Researcher: The target is the LPS export ABC transporter periplasmic protein LptC, from Neisseriales.

Target sequence: MIKLLRSHRLFPVLLIGLTALLTVWLDQISRWDSHRRELDPDKPEYVAENLVATRYDKQGMLMDKLIATRMWQYPGKPDAYFENPDLYQYQQGALQYHVTGETGRYNNKSQQAYFDKKVVLIKPADSKQPETRLVSSAMFVDTGKRFASSKAPSVIYQGNSVANSIGFSYQESLGLLNLYSKTKIVYVK

Starting minibinder: EKEVDADYAQIKNGNLQFAVLLEDGKAILYFQGEEVIADIIKKDDKKVILKYEDKTFTYLFFSEN

Predicted starting complex, target first:
Amino acid sequence: MIKLLRSHRLFPVLLIGLTALLTVWLDQISRWDSHRRELDPDKPEYVAENLVATRYDKQGMLMDKLIATRMWQYPGKPDAYFENPDLYQYQQGALQYHVTGETGRYNNKSQQAYFDKKVVLIKPADSKQPETRLVSSAMFVDTGKRFASSKAPSVIYQGNSVANSIGFSYQESLGLLNLYSKTKIVYVK
Amino acid sequence: EKEVDADYAQIKNGNLQFAVLLEDGKAILYFQGEEVIADIIKKDDKKVILKYEDKTFTYLFFSEN
Repeated sequence: MIKLLRSHRLFPVLLIGLTALLTVWLDQISRWDSHRRELDPDKPEYVAENLVATRYDKQGMLMDKLIATRMWQYPGKPDAYFENPDLYQYQQGALQYHVTGETGRYNNKSQQAYFDKKVVLIKPADSKQPETRLVSSAMFVDTGKRFASSKAPSVIYQGNSVANSIGFSYQESLGLLNLYSKTKIVYVK
Repeated sequence: EKEVDADYAQIKNGNLQFAVLLEDGKAILYFQGEEVIADIIKKDDKKVILKYEDKTFTYLFFSEN
């Protein structure tokens, strides 16, 4: 008789269960309209407060975490809406970047997020580049492509350098920052 | 430190790669700490082609994501 439980075998089962629960939770929010035959399309179908949502990969490593004071979704619409969204993105257990805004919208299938009002994206320093901070009133973030952009006036901080521009794009995986129109850079190498 | 005005700039890994300032049919190109005034041969929403003396420079805009 095995007196010791094989914890490594129970860990995969518990992990699969946790992942399934998170997936079902998110999927159930998006599918509730199929059970609400006379819903008002101008009123939210679900509302959640003090949201904390996490997503894990097949190996059980944290992929992303979203914190918000309020979340809501309309009948038949794929996007979720957030109040005070706070999004953390990880790769191999390490934080890649962190984004905050006053309001936001996220599509889980496309992995695309839109942040509005007082938007700040922070990429921690690593061996190749200094800490990067992107500040704007509106920002698009593609979590699947590790890409961020804005068409709004923005301020970008990298180390001791500061740039102002109207519009930017940032490919985090390449460390590539493009600055568009009316760009002013105070560059310190 | 260096101050750079531009209509387009590219920074890679915290290092300024280049910057282009377009003015009335000519361009101020900043590259590796050098500044030149170039003629604009072609400009559209995807690229700009510059000429300085007998040399031609092509820069690609990132117009939309």

Modeller: Every structure and effect here is computed, and none rests on binding measurements.

Researcher: What does A6E do to the binder?

Modeller: The predicted effect is strongly negative. Ala6, in the binder's first strand, makes a backbone hydrogen bond with target Thr183 and rests against it. With glutamate, no reliable binding arrangement emerges, perhaps because a longer, charged side chain fits poorly there.

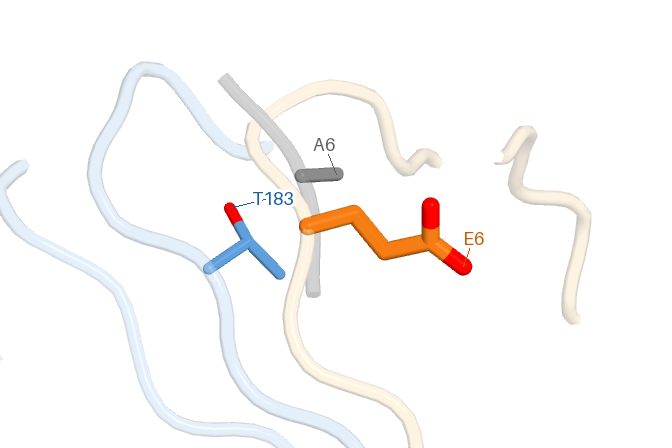
A6E beside target Thr183, with the old side chain gray, the new one orange and target residues blue. The close-ups each come from a single predicted structure, whose polar contacts are dashed; the text counts only contacts that most of the models share.

Researcher: And Y8W/N13I/N65Y?

Modeller: This has a large negative predicted effect, and the complex becomes uncertain. Originally, binder Tyr8 lies against target Asn178 and Tyr180, loop residue Asn13 bonds backbone to backbone with target Gly175, and Asn65 grazes target Phe140 and Phe147. Any of the replacements could be responsible.

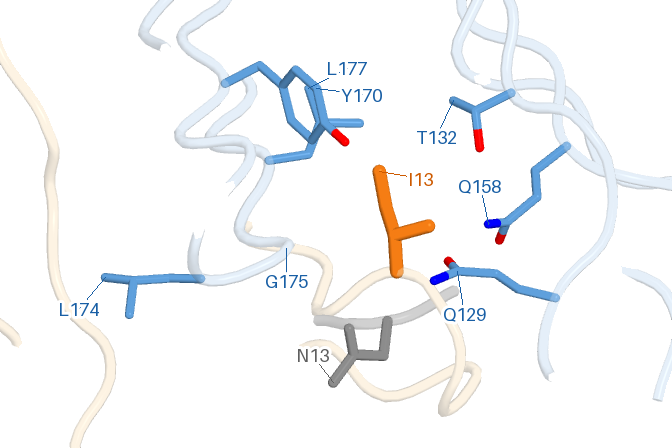
N13I near target Gln129, Leu174 and Gly175.

Researcher: What about A9Q?

Modeller: Its predicted effect is sharply negative. Binder Ala9 nestles against target Leu179 while their backbones hydrogen-bond. Glutamine leaves no dependable placement, suggesting that a long polar group suits this hydrophobic spot badly.

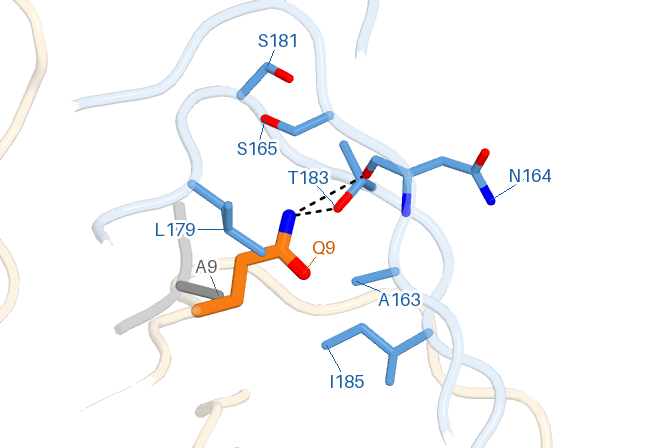
A9Q near target Leu179, Thr183 and Ile185.

Researcher: How does Q10S/K12E/F62L compare?

Modeller: The predicted effect is about neutral, so the starting design remains the current lead. Binder Gln10 and Lys12 lean on target Leu176, Gln10 hydrogen-bonds to target Asn178, and binder Phe62 meets target Phe147, Ser169 and Tyr180. Their replacements only brush the target, so those side-chain contacts appear dispensable.

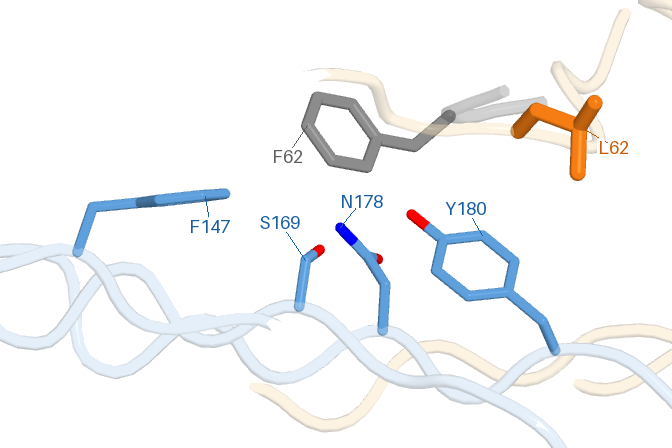
F62L with target Phe147, Ser169 and Tyr180.

Researcher: What happens with E3D/V4I/N13M?

Modeller: The predicted effect is heavily negative. In the current lead, binder Glu3 hardly reaches the target, while Val4 and Asn13 pair with the backbones of target Ile185 and Gly175. The variant cannot be placed with confidence. Asn13 has been replaced in two poor variants, though never alone.

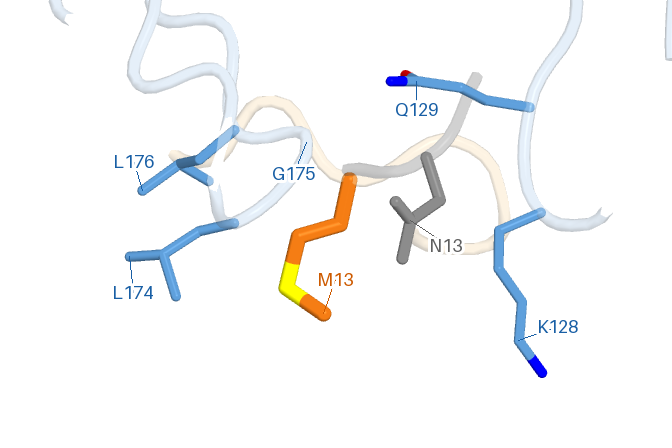
N13M, overlaid on the earlier pose, near target Lys128, Gln129 and Gly175.

Researcher: And A9V/I11R?

Modeller: Strongly negative, in the prediction. Binder Ala9 and Ile11 sit against target Leu179 and Leu177 and bond to their backbones, but the variant has no convincing pose. Valine may crowd the site, or arginine may bring charge onto a hydrophobic surface.

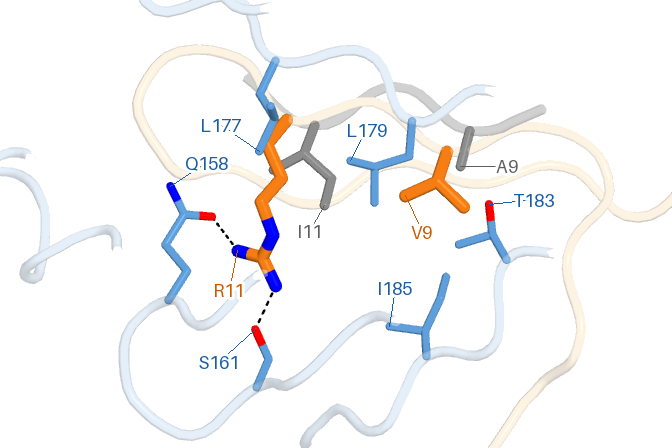
A9V/I11R with target Leu177 and Leu179.

Researcher: What does Y8W do alone?

Modeller: Its predicted effect is roughly neutral, and it is not kept. Binder Tyr8 hydrogen-bonds to target Asn178 and lies against Tyr180, whereas tryptophan only skims that region. Another aromatic ring seems tolerated, which points to N13I, N65Y or the combination in the earlier variant.

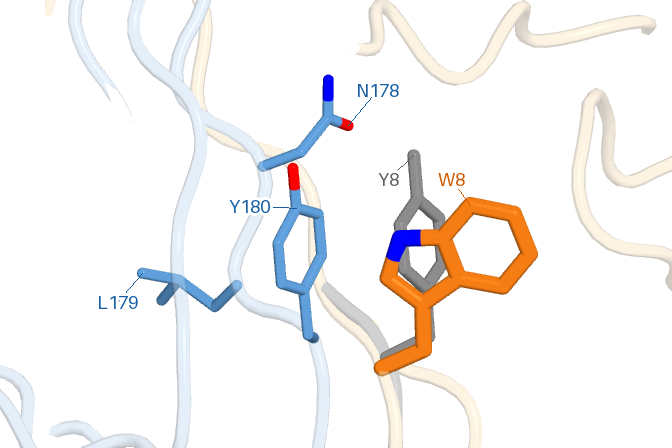
Y8W beside target Asn178, Leu179 and Tyr180.

Researcher: How about K2R/A6K/F62Y?

Modeller: A large negative effect is predicted. The backbone bonds from binder Lys2 and Ala6 to target Tyr187 and Thr183, and Phe62's aromatic contacts, give way to an uncertain complex. Given A6E, a long side chain at position 6 is a plausible cause, but it is not isolated here.

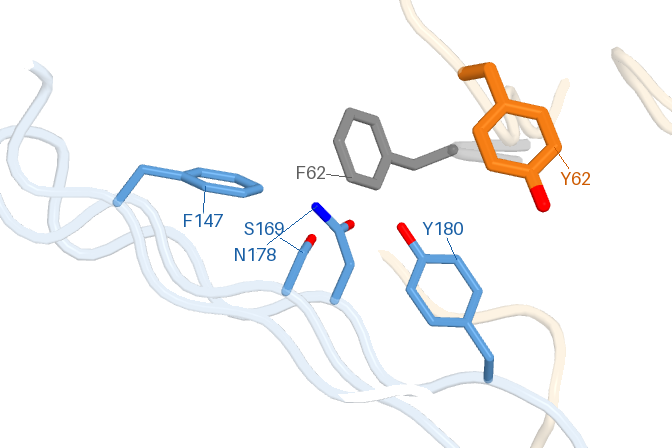
F62Y, overlaid on the earlier pose, near target Phe147, Ser169 and Tyr180.

Researcher: What about E1Q?

Modeller: The predicted effect is positive, making this the current lead. At the binder's tip, glutamine rests on target Val186 just as glutamate does, while binder Phe62 loses touch with target Phe147. A neutral group may suit valine better, but the contacts show no clear reason for the gain.

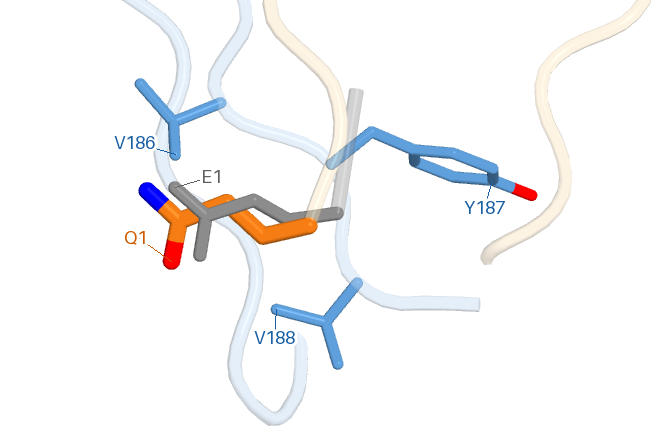
E1Q beside target Val186, Tyr187 and Val188.

Researcher: And E3D/Y8D/A9I on that background?

Modeller: Here the predicted effect is strongly negative, with no trustworthy pose. Binder position 3 has little contact to lose. More likely, aspartate cannot replace Tyr8's ring against target Tyr180, or isoleucine is too bulky against target Leu179.

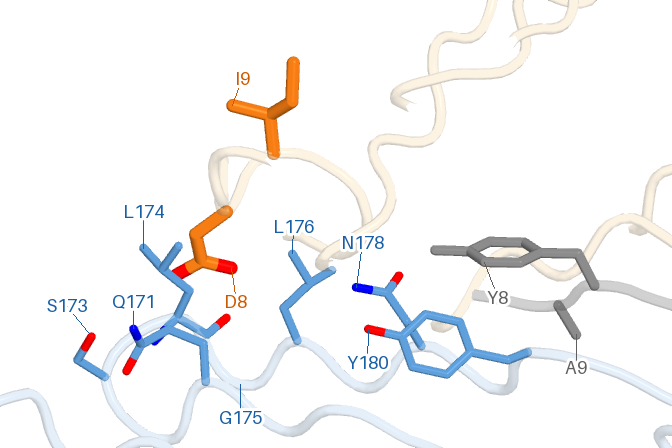
Y8D/A9I, overlaid on the earlier pose, with target Leu176, Asn178 and Tyr180.

Researcher: What does K43E/L60N do?

Modeller: It has a positive predicted effect, and both mutations join E1Q in the current lead. Binder position 43, in the fourth strand, has no stable target contact before or after. Position 60, in the sixth, goes from none to grazing target Tyr180, and binder Ala6 gains contact with target Thr183. These small shifts leave the benefit largely unexplained.

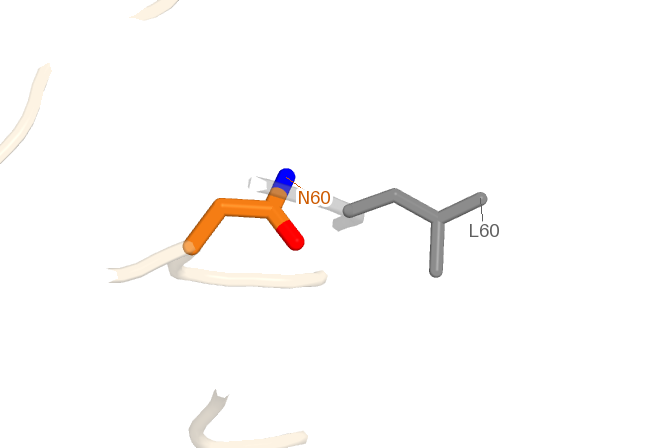
L60N, with the old binder overlaid on the new pose and no target residue near enough to draw.

Researcher: How does K2L/Y8V/A9S fare?

Modeller: The predicted effect is negative. Binder Leu2 keeps the backbone bond to target Tyr187 and adds side-chain contact, while Ser9 keeps the bond to target Leu179 and adds one to Thr183. However, Val8 loses tyrosine's hold on target Asn178 and Tyr180, and binder Ala6 no longer rests on Thr183. The missing ring may outweigh the gains.

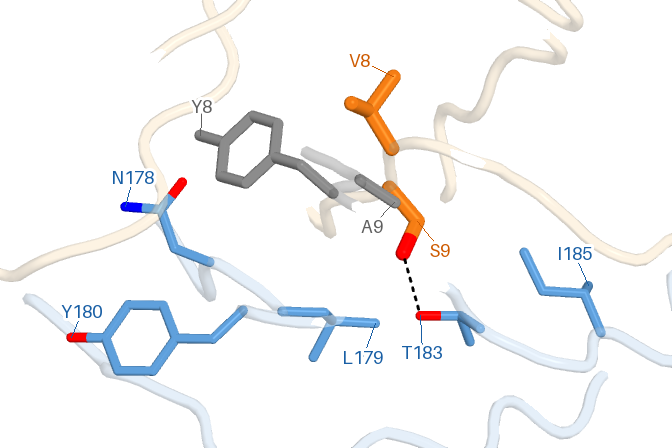
Y8V/A9S with target Asn178, Leu179, Tyr180 and Thr183.

Researcher: And K2R/E3K/F62E?

Modeller: The prediction shows a positive effect, and all three enter the current lead. Binder Arg2 retains the backbone bond to target Tyr187, and position 3 stays peripheral. Phe62 had been lying against target Ser149, Ser150, Lys151 and Tyr180, whereas glutamate just brushes the last two. Meanwhile, binder Asp7 gains backbone hydrogen bonds with target Ser181, Lys182 and Thr183. Better strand pairing may explain the result, though no single mutation can be credited.

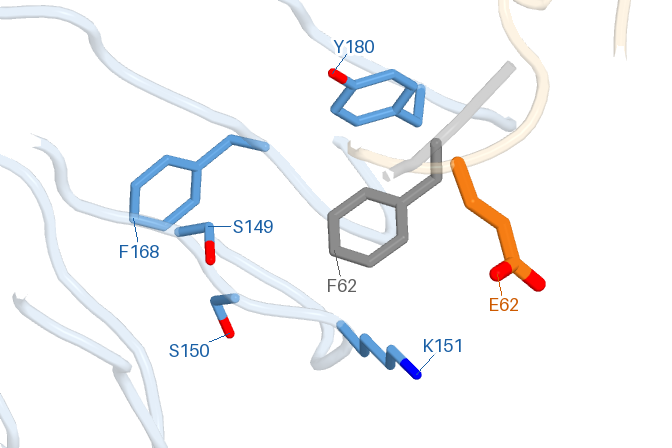
F62E near target Ser149, Lys151 and Tyr180.

Researcher: What about Y8S?

Modeller: Its predicted effect is negative. Serine hydrogen-bonds to the backbone of target Leu179, but gives up tyrosine's bond to Asn178 and its packing across Asn178, Leu179 and Tyr180. Binder Asp7 also loses its backbone bonds. Since tryptophan is tolerated, a broad ring probably matters more here than a hydroxyl.

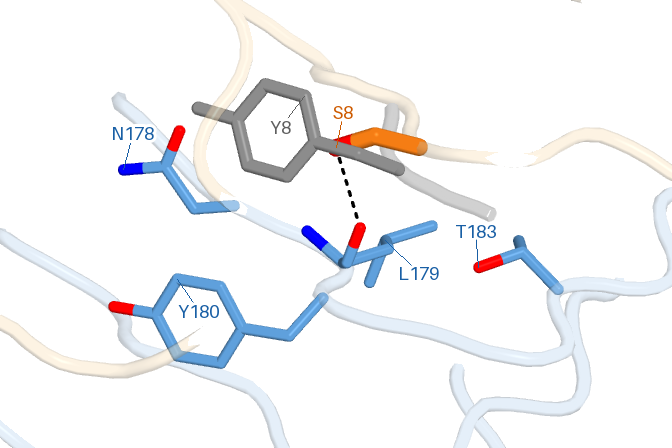
Y8S beside target Asn178, Leu179 and Tyr180.

Researcher: And K12F/G14N?

Modeller: The predicted effect is strongly negative. Binder Lys12 and Gly14 make only glancing contact, whereas Phe12 settles on target Leu176 and Asn14 hydrogen-bonds to target Gln129. Yet binder Asp7 loses its backbone bonds, and binder Arg2 comes near the like-charged target Lys189. The loop may need glycine's flexibility, but these contacts do not fully explain so large a drop.

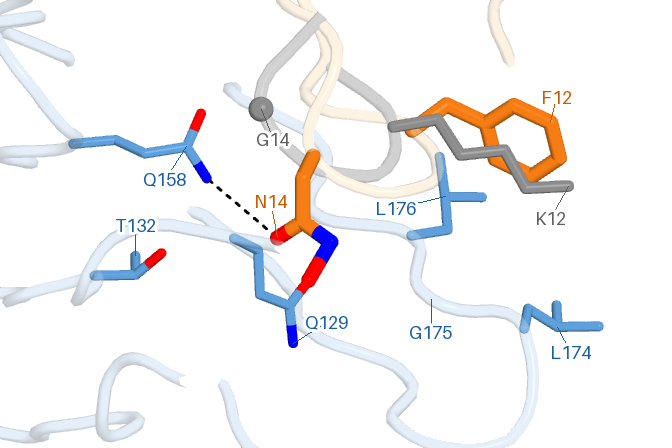
K12F/G14N with target Gln129, Gly175 and Leu176.

Researcher: Which design is best overall?

Modeller: The one carrying E1Q/K2R/E3K/K43E/L60N/F62E. It is predicted to be far better than the start, with a confidently modelled interface.

Final sequence: QRKVDADYAQIKNGNLQFAVLLEDGKAILYFQGEEVIADIIKEDDKKVILKYEDKTFTYNFESEN

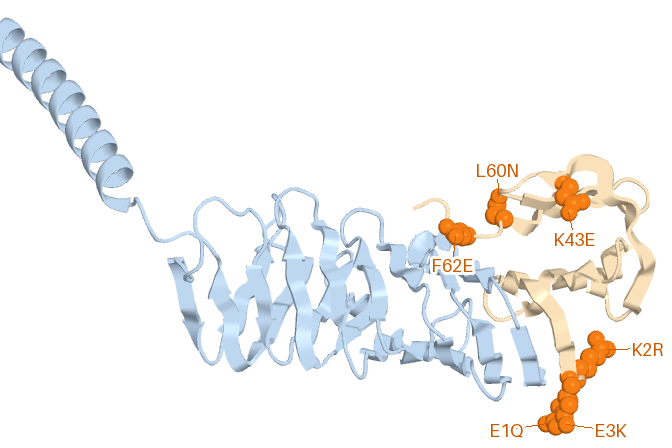
The final complex, with the target pale blue, the binder pale orange and changed side chains as orange spheres.

Researcher: What does this target want from a binder?

Modeller: The predictions favor a strand paired along target Gly175 to Tyr187, through backbone bonds from binder positions 2, 4, 6, 7, 9, 11 and 13. They favor small alanines at 6 and 9, beside target Thr183 and Leu179, and an aromatic ring at 8, near target Tyr180. The best design also keeps hydrophobic Ile11 against target Leu177 and a salt bridge from binder Asp5 to target Lys184, though neither is tested alone.

Neutral glutamine is preferred to glutamate at binder position 1, and position 62 need not be aromatic. The predictions argue against long side chains at 6 or 9 and small ones at 8. More tentatively, they argue against replacing the binder's Asn13 or Gly14, and against adding side-chain contacts at the expense of backbone pairing.